Side-chain swaps in a minibinder against a Daphnia PNMA-like protein

The chemical problem at this site was to cover a patch of helical surface where hydrophobic side chains lay among glutamines and lysines, with charged loops nearby. A binder had to bury the hydrocarbon while leaving polar groups a partner or access to water. The target was the paraneoplastic antigen Ma-like C-terminal domain-containing protein of Daphnia magna, and the binder was a helical miniprotein of 67 residues.

Target sequence: MAYSLSQTRAATVKDLVDFQNNQHTFSRLQLLPSFSGSPITRFDSWLESFESIVDGSGWSNEKIIQMIRAKFTDRAFSVIQAIFNENPDDFASIKSSLLDHFHGDENADLYLKKFNKAKRKPGEKIVDYAHRLQEIFKRAYPMGYGEKSFTVILIQKFIEGLDSKLQSKVKY

Starting binder: SRVYSADELEDMFENGDPISAFETIAQLAQEAEDSRADDEELAERKYEQQIENAEEMLARARRRLAQ

The two are predicted to dock like this:
Amino acid sequence: MAYSLSQTRAATVKDLVDFQNNQHTFSRLQLLPSFSGSPITRFDSWLESFESIVDGSGWSNEKIIQMIRAKFTDRAFSVIQAIFNENPDDFASIKSSLLDHFHGDENADLYLKKFNKAKRKPGEKIVDYAHRLQEIFKRAYPMGYGEKSFTVILIQKFIEGLDSKLQSKVKY
Amino acid sequence: SRVYSADELEDMFENGDPISAFETIAQLAQEAEDSRADDEELAERKYEQQIENAEEMLARARRRLAQ
């Protein structure tokens, strides 16, 4: 009987602290935007923010997995669902697969800058310009290649970089 | 060389492979430019029409994606 009262008080304090910590973590996670797989959102920066929120949480590996899954939307949702269908063992495995899909290497930012600056060179054949732009695009947007929404970006950039005569006509 | 309409390009983009539509746009622009030696005015008009049709296809695709 006496041990029950003393342990009940200690358990109540621990339960209150655990509840407050969980609520704090959920609140911080609610402020983190969902990840859509949009090419303008850096996955590595988003992931760093997510990890800073959950690393101090005391959450289990399984809970962290559930919560990152809940933050993925649109195109990114399809990617994480495919990863989950392979039955990953832990969060580290999921993280590695996601990094491979969204940011395959450090050069993606370099090729995005090359893509944004690309235009037809003097004397370059139009088909050679198209092939060069396509190769830059594959490296700038490795996850988007072949998708309609990303191919719109490729075609628009191709047209914008084609001919200075066309750009002059548009301005006037 | 021939001019593809915006409807023809849209069909390739929406119902075929979007990358194939891109490659076709590039090839048609190249063919129009290559015909310049025969008639520069006609070649310029064909080139401008091909780019305009590709821009219209792009505008339709943007509207569909915004839905």
């Amino acid at each position: 009987m006496a041990y029950s009262l003393s342990q009940t008080r200690a358990a109540t304090v621990k339960d209150l602290v655990d509840f407050q910590n969980n609520q704090h973590t959920f609140s911080r996670l609610q402020l983190l935007p969902s990840f859509s797989g949009s090419p303008i959102t850096r996955f590595d920066s988003w992931l760093e923010s997510f990890e800073s929120i959950v690393d101090g949480s005391g959450w289990s590996n399984e809970k962290i997995i559930q919560m990152i899954r809940a933050k993925f939307t649109d195109r990114a949702f399809s990617v994480i669902q495919a990863i989950f269908n392979e039955n990953p063992d832990d969060f580290a495995s999921i993280k590695s697969s996601l990094l491979d899909h969204f940011h395959g290497d450090e050069n993606a930012d370099l090729y995005l800058k090359k893509f944004n600056k690309a235009k037809r060179k003097p004397g370059e054949k139009i088909v050679d310009y198209a092939h060069r732009l396509q190769e830059i695009f594959k490296r700038a947007y490795p996850m988007g290649y072949g998708e309609k929404s990303f191919t719109v970006i490729l075609i628009q950039k191709f047209i914008e970089g084609l001919d200075s005569k066309l750009q002059s006509k548009v301005k006037y | 060389s021939r001019v593809y309409s915006a409807d023809e390009l849209e069909d390739m983009f929406e119902n075929g492979d979007p990358i194939s539509a891109f490659e076709t746009i590039a090839q048609l622009a190249q063919e129009a430019e290559d015909s310049r030696a025969d008639d520069e005015e006609l070649a310029e008009r064909k080139y401008e029409q091909q780019i305009e049709n590709a821009e219209e296809m792009l505008a339709r695709a943007r509207r569909r994606l915004a839905q």

All structures and binding effects described here were computed, and none was measured. Each variant carried one swap and was compared with the baseline, the best design up to that point.

The first variant was Glu14Met, in binder helix 1, where the glutamate had formed a salt bridge with target Lys148 and a backbone hydrogen bond to it. Predicted affinity was much higher, and this became the baseline. Methionine gave up both polar bonds and packed against Lys148. Binder Leu65 moved from target Ser149 to Lys148, while binder Glu33 and Arg36 reached target Leu166. Covering the lysine's hydrocarbon stem may have been worth more than an exposed ion pair.

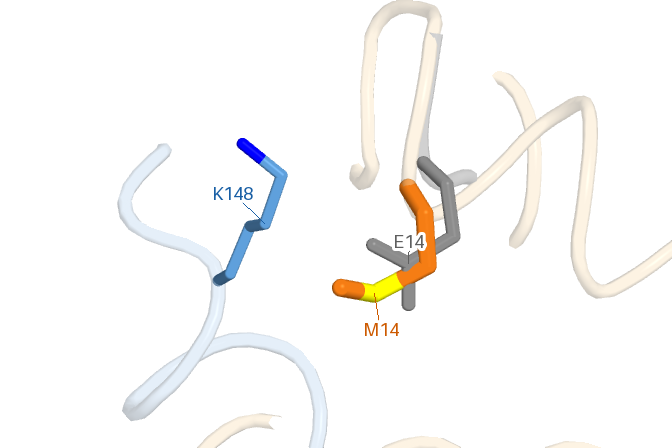
Glu14Met beside target Lys148, with the old side chain in gray, the new one in orange and target residues in blue. Throughout, dashed lines are the polar contacts of just the one model drawn; the discussion ignores those that don't recur across predictions.

Glu44Ile replaced a helix 3 glutamate that rested against target Leu166. The calculation disfavored it. Isoleucine kept that contact and added target Val170, but binder Glu33 lost Leu166. The added hydrophobic contact apparently did not make up for removing a flexible, charged residue beside this loop.

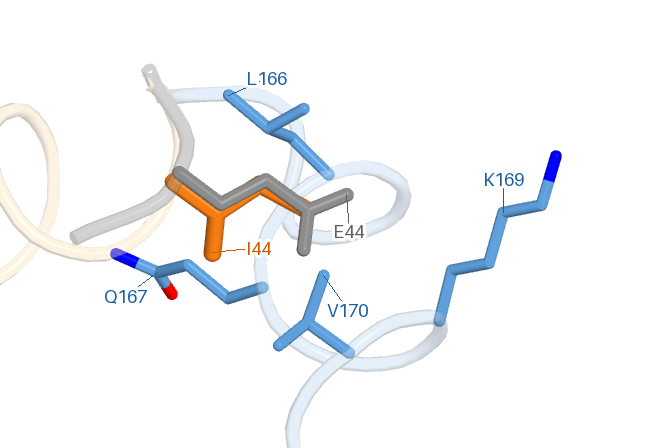
Glu44Ile with target Leu166, Gln167, Lys169 and Val170.

In helix 2, Phe22Tyr added a hydroxyl to a ring that lay among target Ala130, Gln134, Leu154, Ile155 and Phe158. The result was a predicted loss. Tyrosine retained these neighbors and hydrogen-bonded to the Ala130 backbone, a bond that probably failed to repay the cost of taking the hydroxyl out of water. Binder Glu33 and Arg36 also let go of target Leu166.

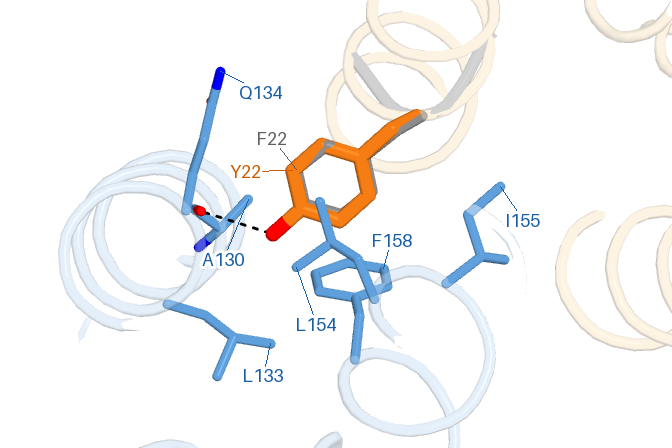
Phe22Tyr among target Ala130, Leu133, Gln134, Leu154, Ile155 and Phe158.

Binder Leu58, in helix 3, sat against target Val152, Ile155 and Gln156 before the swap Leu58Trp. The modelled interface deteriorated sharply. Tryptophan no longer touched Ile155, binder Arg62 lost its hydrogen bond to Gln156, and Glu33 and Arg36 again left Leu166. The indole was likely too bulky to settle where leucine had fitted.

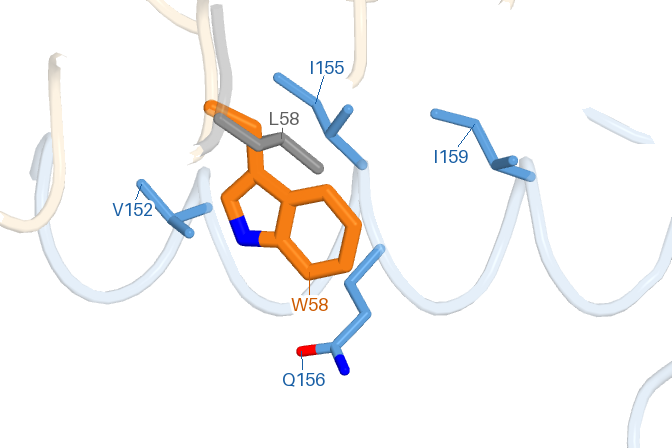
Leu58Trp with target Val152, Ile155, Gln156 and Ile159.

Gln30Val changed a helix 2 residue that both packed against target Ile126 and Val127 and hydrogen-bonded to their backbone. It was predicted to be harmful. Valine preserved the packing but could not make the hydrogen bonds, which suggested that the amide was useful despite its greasy neighbors. Glu33 and Arg36 parted from Leu166 here too.

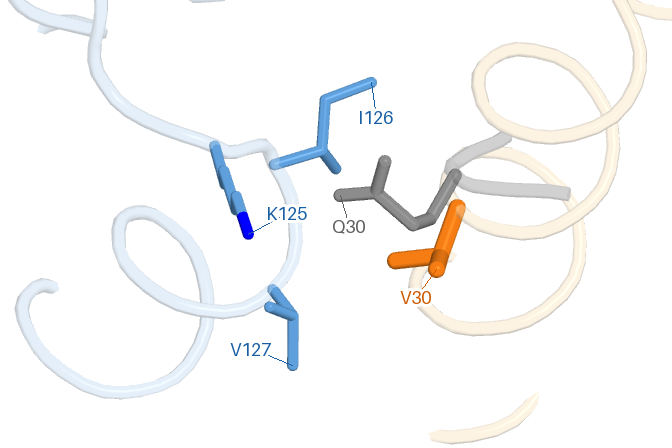
Gln30Val next to target Lys125, Ile126 and Val127.

Glu33Asp shortened the helix 2 side chain that paired with target Arg120 and touched Ile126 and Leu166. Predicted affinity was far lower. Aspartate kept the salt bridge and Ile126, but Leu166 lost contact with it and with binder Arg36 and Tyr47. Charge alone seemed insufficient, and glutamate's extra reach or greater preference for helices may have mattered.

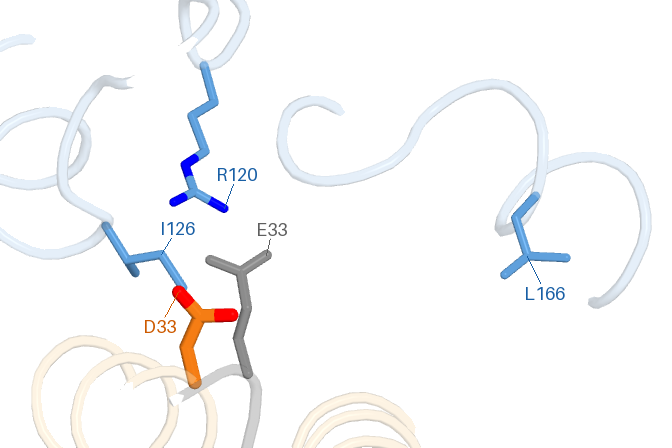
Glu33Asp with target Arg120, Ile126 and Leu166.

Back in helix 1, Phe13Asn removed a ring that covered target Lys148, Thr151, Val152 and Ile155. A large predicted loss followed. Asparagine only grazed Lys148, Thr151 and Val152 and missed Ile155, while several contacts shifted elsewhere, with binder Tyr47 leaving target Ile126. A small polar group was probably a poor cover for this largely nonpolar surface.

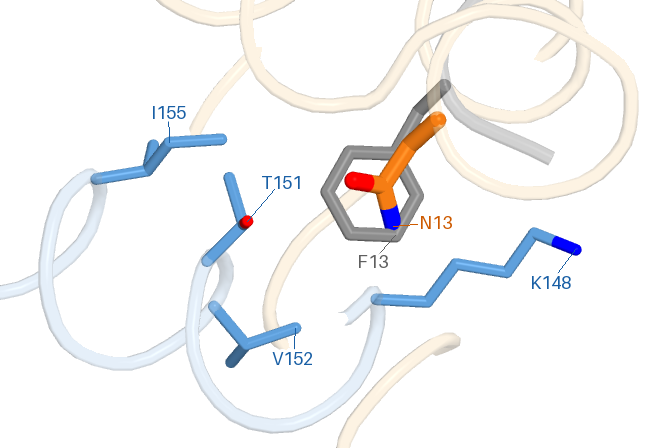
Phe13Asn facing target Lys148, Thr151, Val152 and Ile155.

Phe13Tyr added a hydroxyl to the same ring on the same patch. The calculation strongly disfavored it. Tyrosine kept the packing and hydrogen-bonded to the backbone of target Lys148 and Val152, yet binder Glu33, Arg36 and Tyr47 all lost Leu166. Together with the asparagine result, this implied that the spot needed a nonpolar side chain as well as a large one.

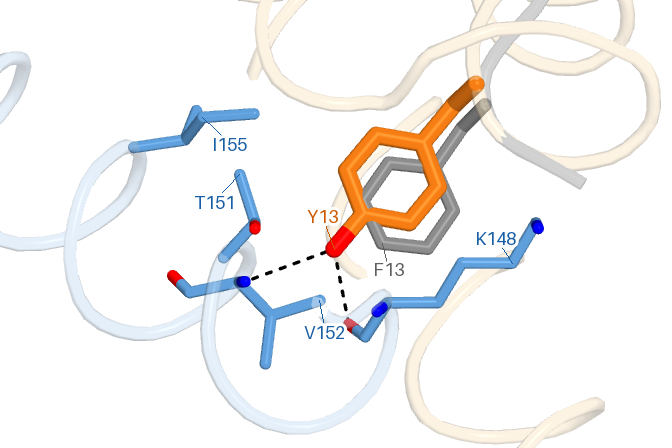
Phe13Tyr against target Lys148, Thr151, Val152 and Ile155.

Glu55Asp trimmed a helix 3 glutamate that leaned on target Ile159. This was predicted to be very harmful. Aspartate scarcely reached the isoleucine, and Glu33 and Arg36 lost Leu166. The glutamate had probably been packing through its methylene groups, and shortening it drew the charge closer to the binder's backbone while taking hydrocarbon away.

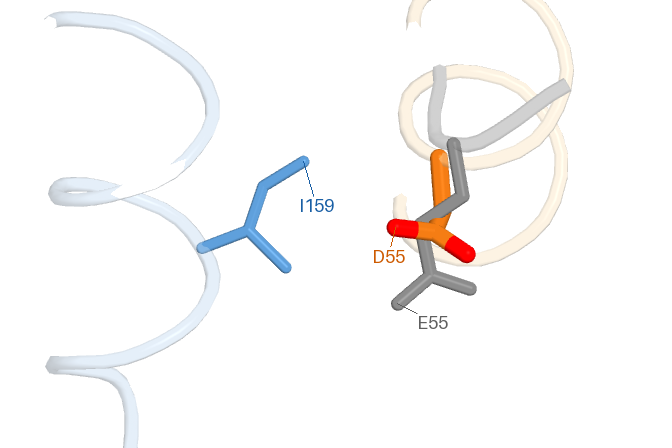
Glu55Asp beside target Ile159.

Pro18Ile replaced the proline near the start of helix 2, which touched target Lys148 and Thr151. The modelled interface deteriorated greatly. Isoleucine held those contacts and added target Gly146 and Glu147, while binder Glu48 and Ile51 took over from Glu33 and Arg36 at Leu166. The new contacts did not explain the loss, though proline's rigid ring may have helped to position the helix.

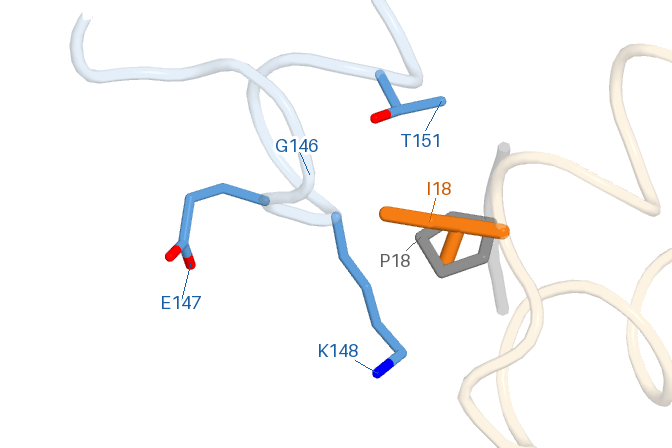
Pro18Ile with target Gly146, Glu147, Lys148 and Thr151.

Phe13Glu put an acid in place of the ring that lay over target Lys148, Thr151, Val152 and Ile155. Predicted affinity fell steeply. No reliable bound arrangement emerged, so contacts could not be assigned. The result fitted the other swaps here, since every polar replacement was disfavored, even one that might have paired with the lysine.

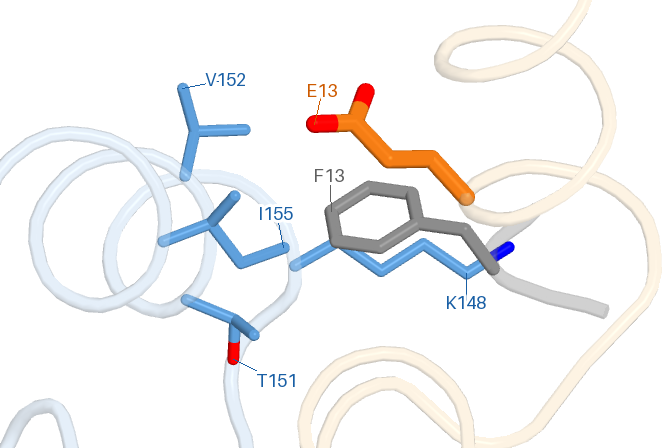
Phe13Glu near target Lys148, Thr151, Val152 and Ile155.

Lys46Arg exchanged positive side chains at a helix 3 position with no lasting contact to the target. It brought a large predicted loss. Arginine made no stable contact either, and the local contacts offered no explanation. Glu33 and Arg36 lost Leu166, but that had followed so many unrelated swaps that it might have reflected an easily disturbed edge more than a cause.

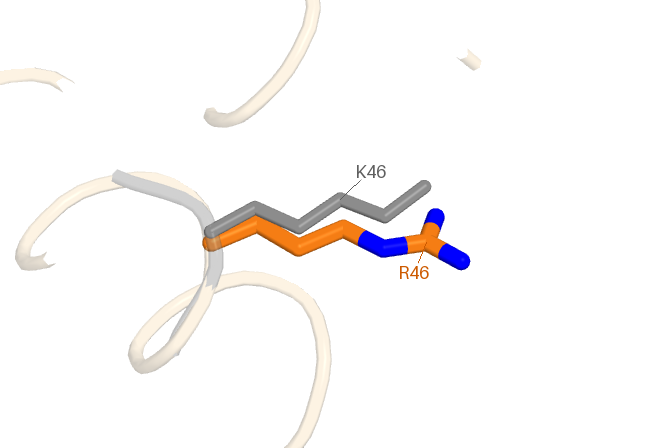
Lys46Arg, with no target residue close enough to be drawn.

Glu55Ser returned to the glutamate that rested on target Ile159. Predicted affinity was lower, though the drop was smaller than with aspartate. Serine touched target Val170 instead, and binder Glu48 gained Leu166 and a salt bridge to target Lys169 as Glu33 and Arg36 withdrew from Leu166. Both shorter residues had given up packing on Ile159, and the new contacts may have softened the cost for serine.

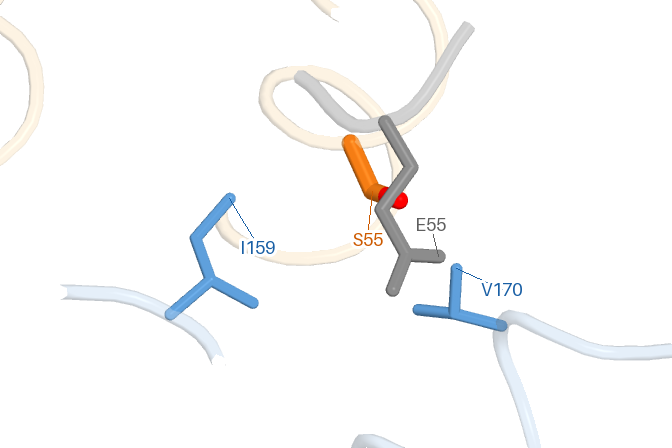
Glu55Ser with target Ile159 and Val170.

Ala21Thr enlarged a helix 2 residue that had no consistent contact with the target. The calculation favored it, and it joined Met14 in the baseline. Threonine also stayed clear of the target. However, binder Arg36 gained a hydrogen bond to the target Gln167 backbone, binder Tyr47 reached target Lys165, and Leu65 regained Ser149. Any benefit was presumably indirect, perhaps through a small adjustment of the binder's helices.

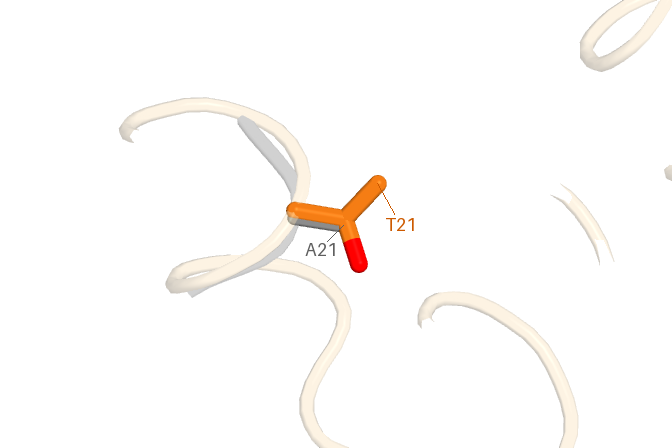
Ala21Thr, with no target residue near enough to appear.

Ala61Val, in helix 3, replaced an alanine that just brushed target Val152. This was predicted to be helpful and was carried into the baseline. Valine still made only glancing contact, so direct packing did not account for the gain. Farther along the interface, binder Glu44 gained contact with target Lys165 and a hydrogen bond to the Leu166 backbone, possibly because the helix sat slightly differently.

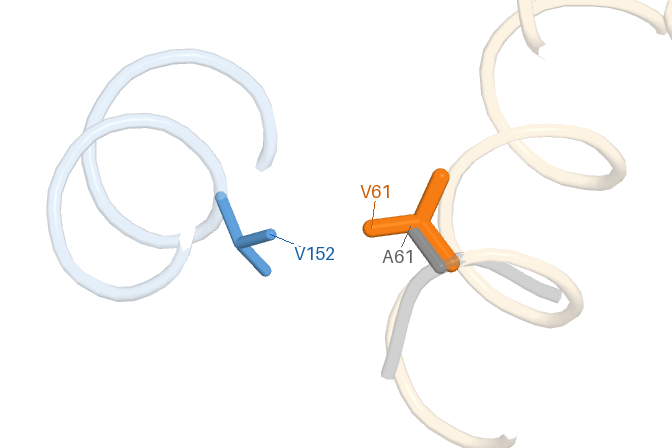
Ala61Val beside target Val152.

Arg36Leu replaced the helix 2 arginine that packed against target Leu166 and hydrogen-bonded to the Gln167 backbone. The swap was predicted to be harmless but offered no clear gain, so the baseline kept arginine. Leucine maintained the packing without the hydrogen bond, suggesting that the bond was dispensable or that a more hydrophobic contact offset its loss.

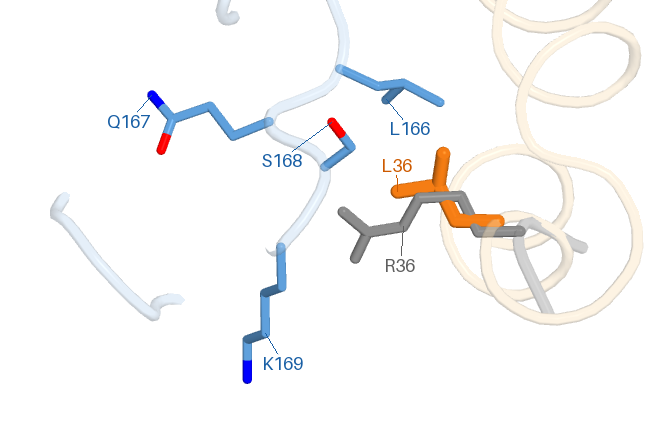
Arg36Leu with target Leu166, Gln167, Ser168 and Lys169.

The best design combined Glu14Met, Ala21Thr and Ala61Val. Its predicted affinity was much higher than that of the starting binder, and its interface was modelled with confidence.

Final binder: SRVYSADELEDMFMNGDPISTFETIAQLAQEAEDSRADDEELAERKYEQQIENAEEMLARVRRRLAQ

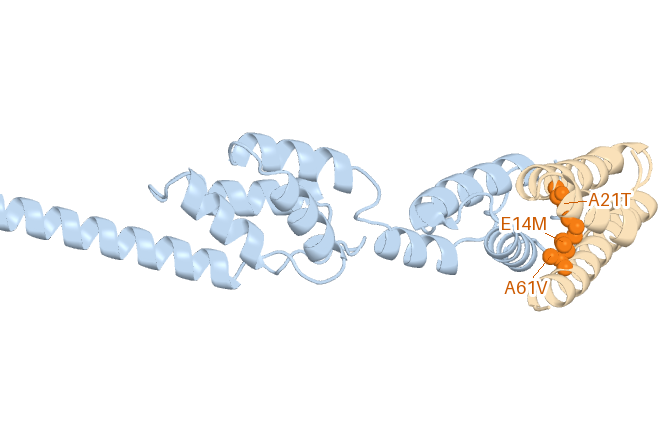
The final complex, with the target in pale blue, the binder in pale orange and the side chains that differ from the start as orange spheres.

Overall, the predictions favored close-fitting nonpolar side chains along the target helix bearing Lys148, Val152 and Ile155. On the binder, that meant phenylalanine at 13 and 22, leucine at 58, proline at 18, and methionine at 14 to lie against Lys148. Around this core they favored long polar residues that could also pack: Gln30 at the backbone of target Ile126 and Val127, Glu33 at Arg120, Glu44 at the Leu166 loop and Glu55 on Ile159. Position 36 accepted arginine or leucine. Thr21 and Val61 were preferred to alanine, and Lys46 to arginine, for reasons that direct contacts did not reveal.

The calculation disfavored polar or charged replacements at 13, a hydroxyl on either phenylalanine, tryptophan's bulk at 58, shorter side chains at 33 and 55, and branched hydrophobic residues at 18, 30 and 44. An extra hydrogen bond or contact was not in itself a sign of higher predicted affinity.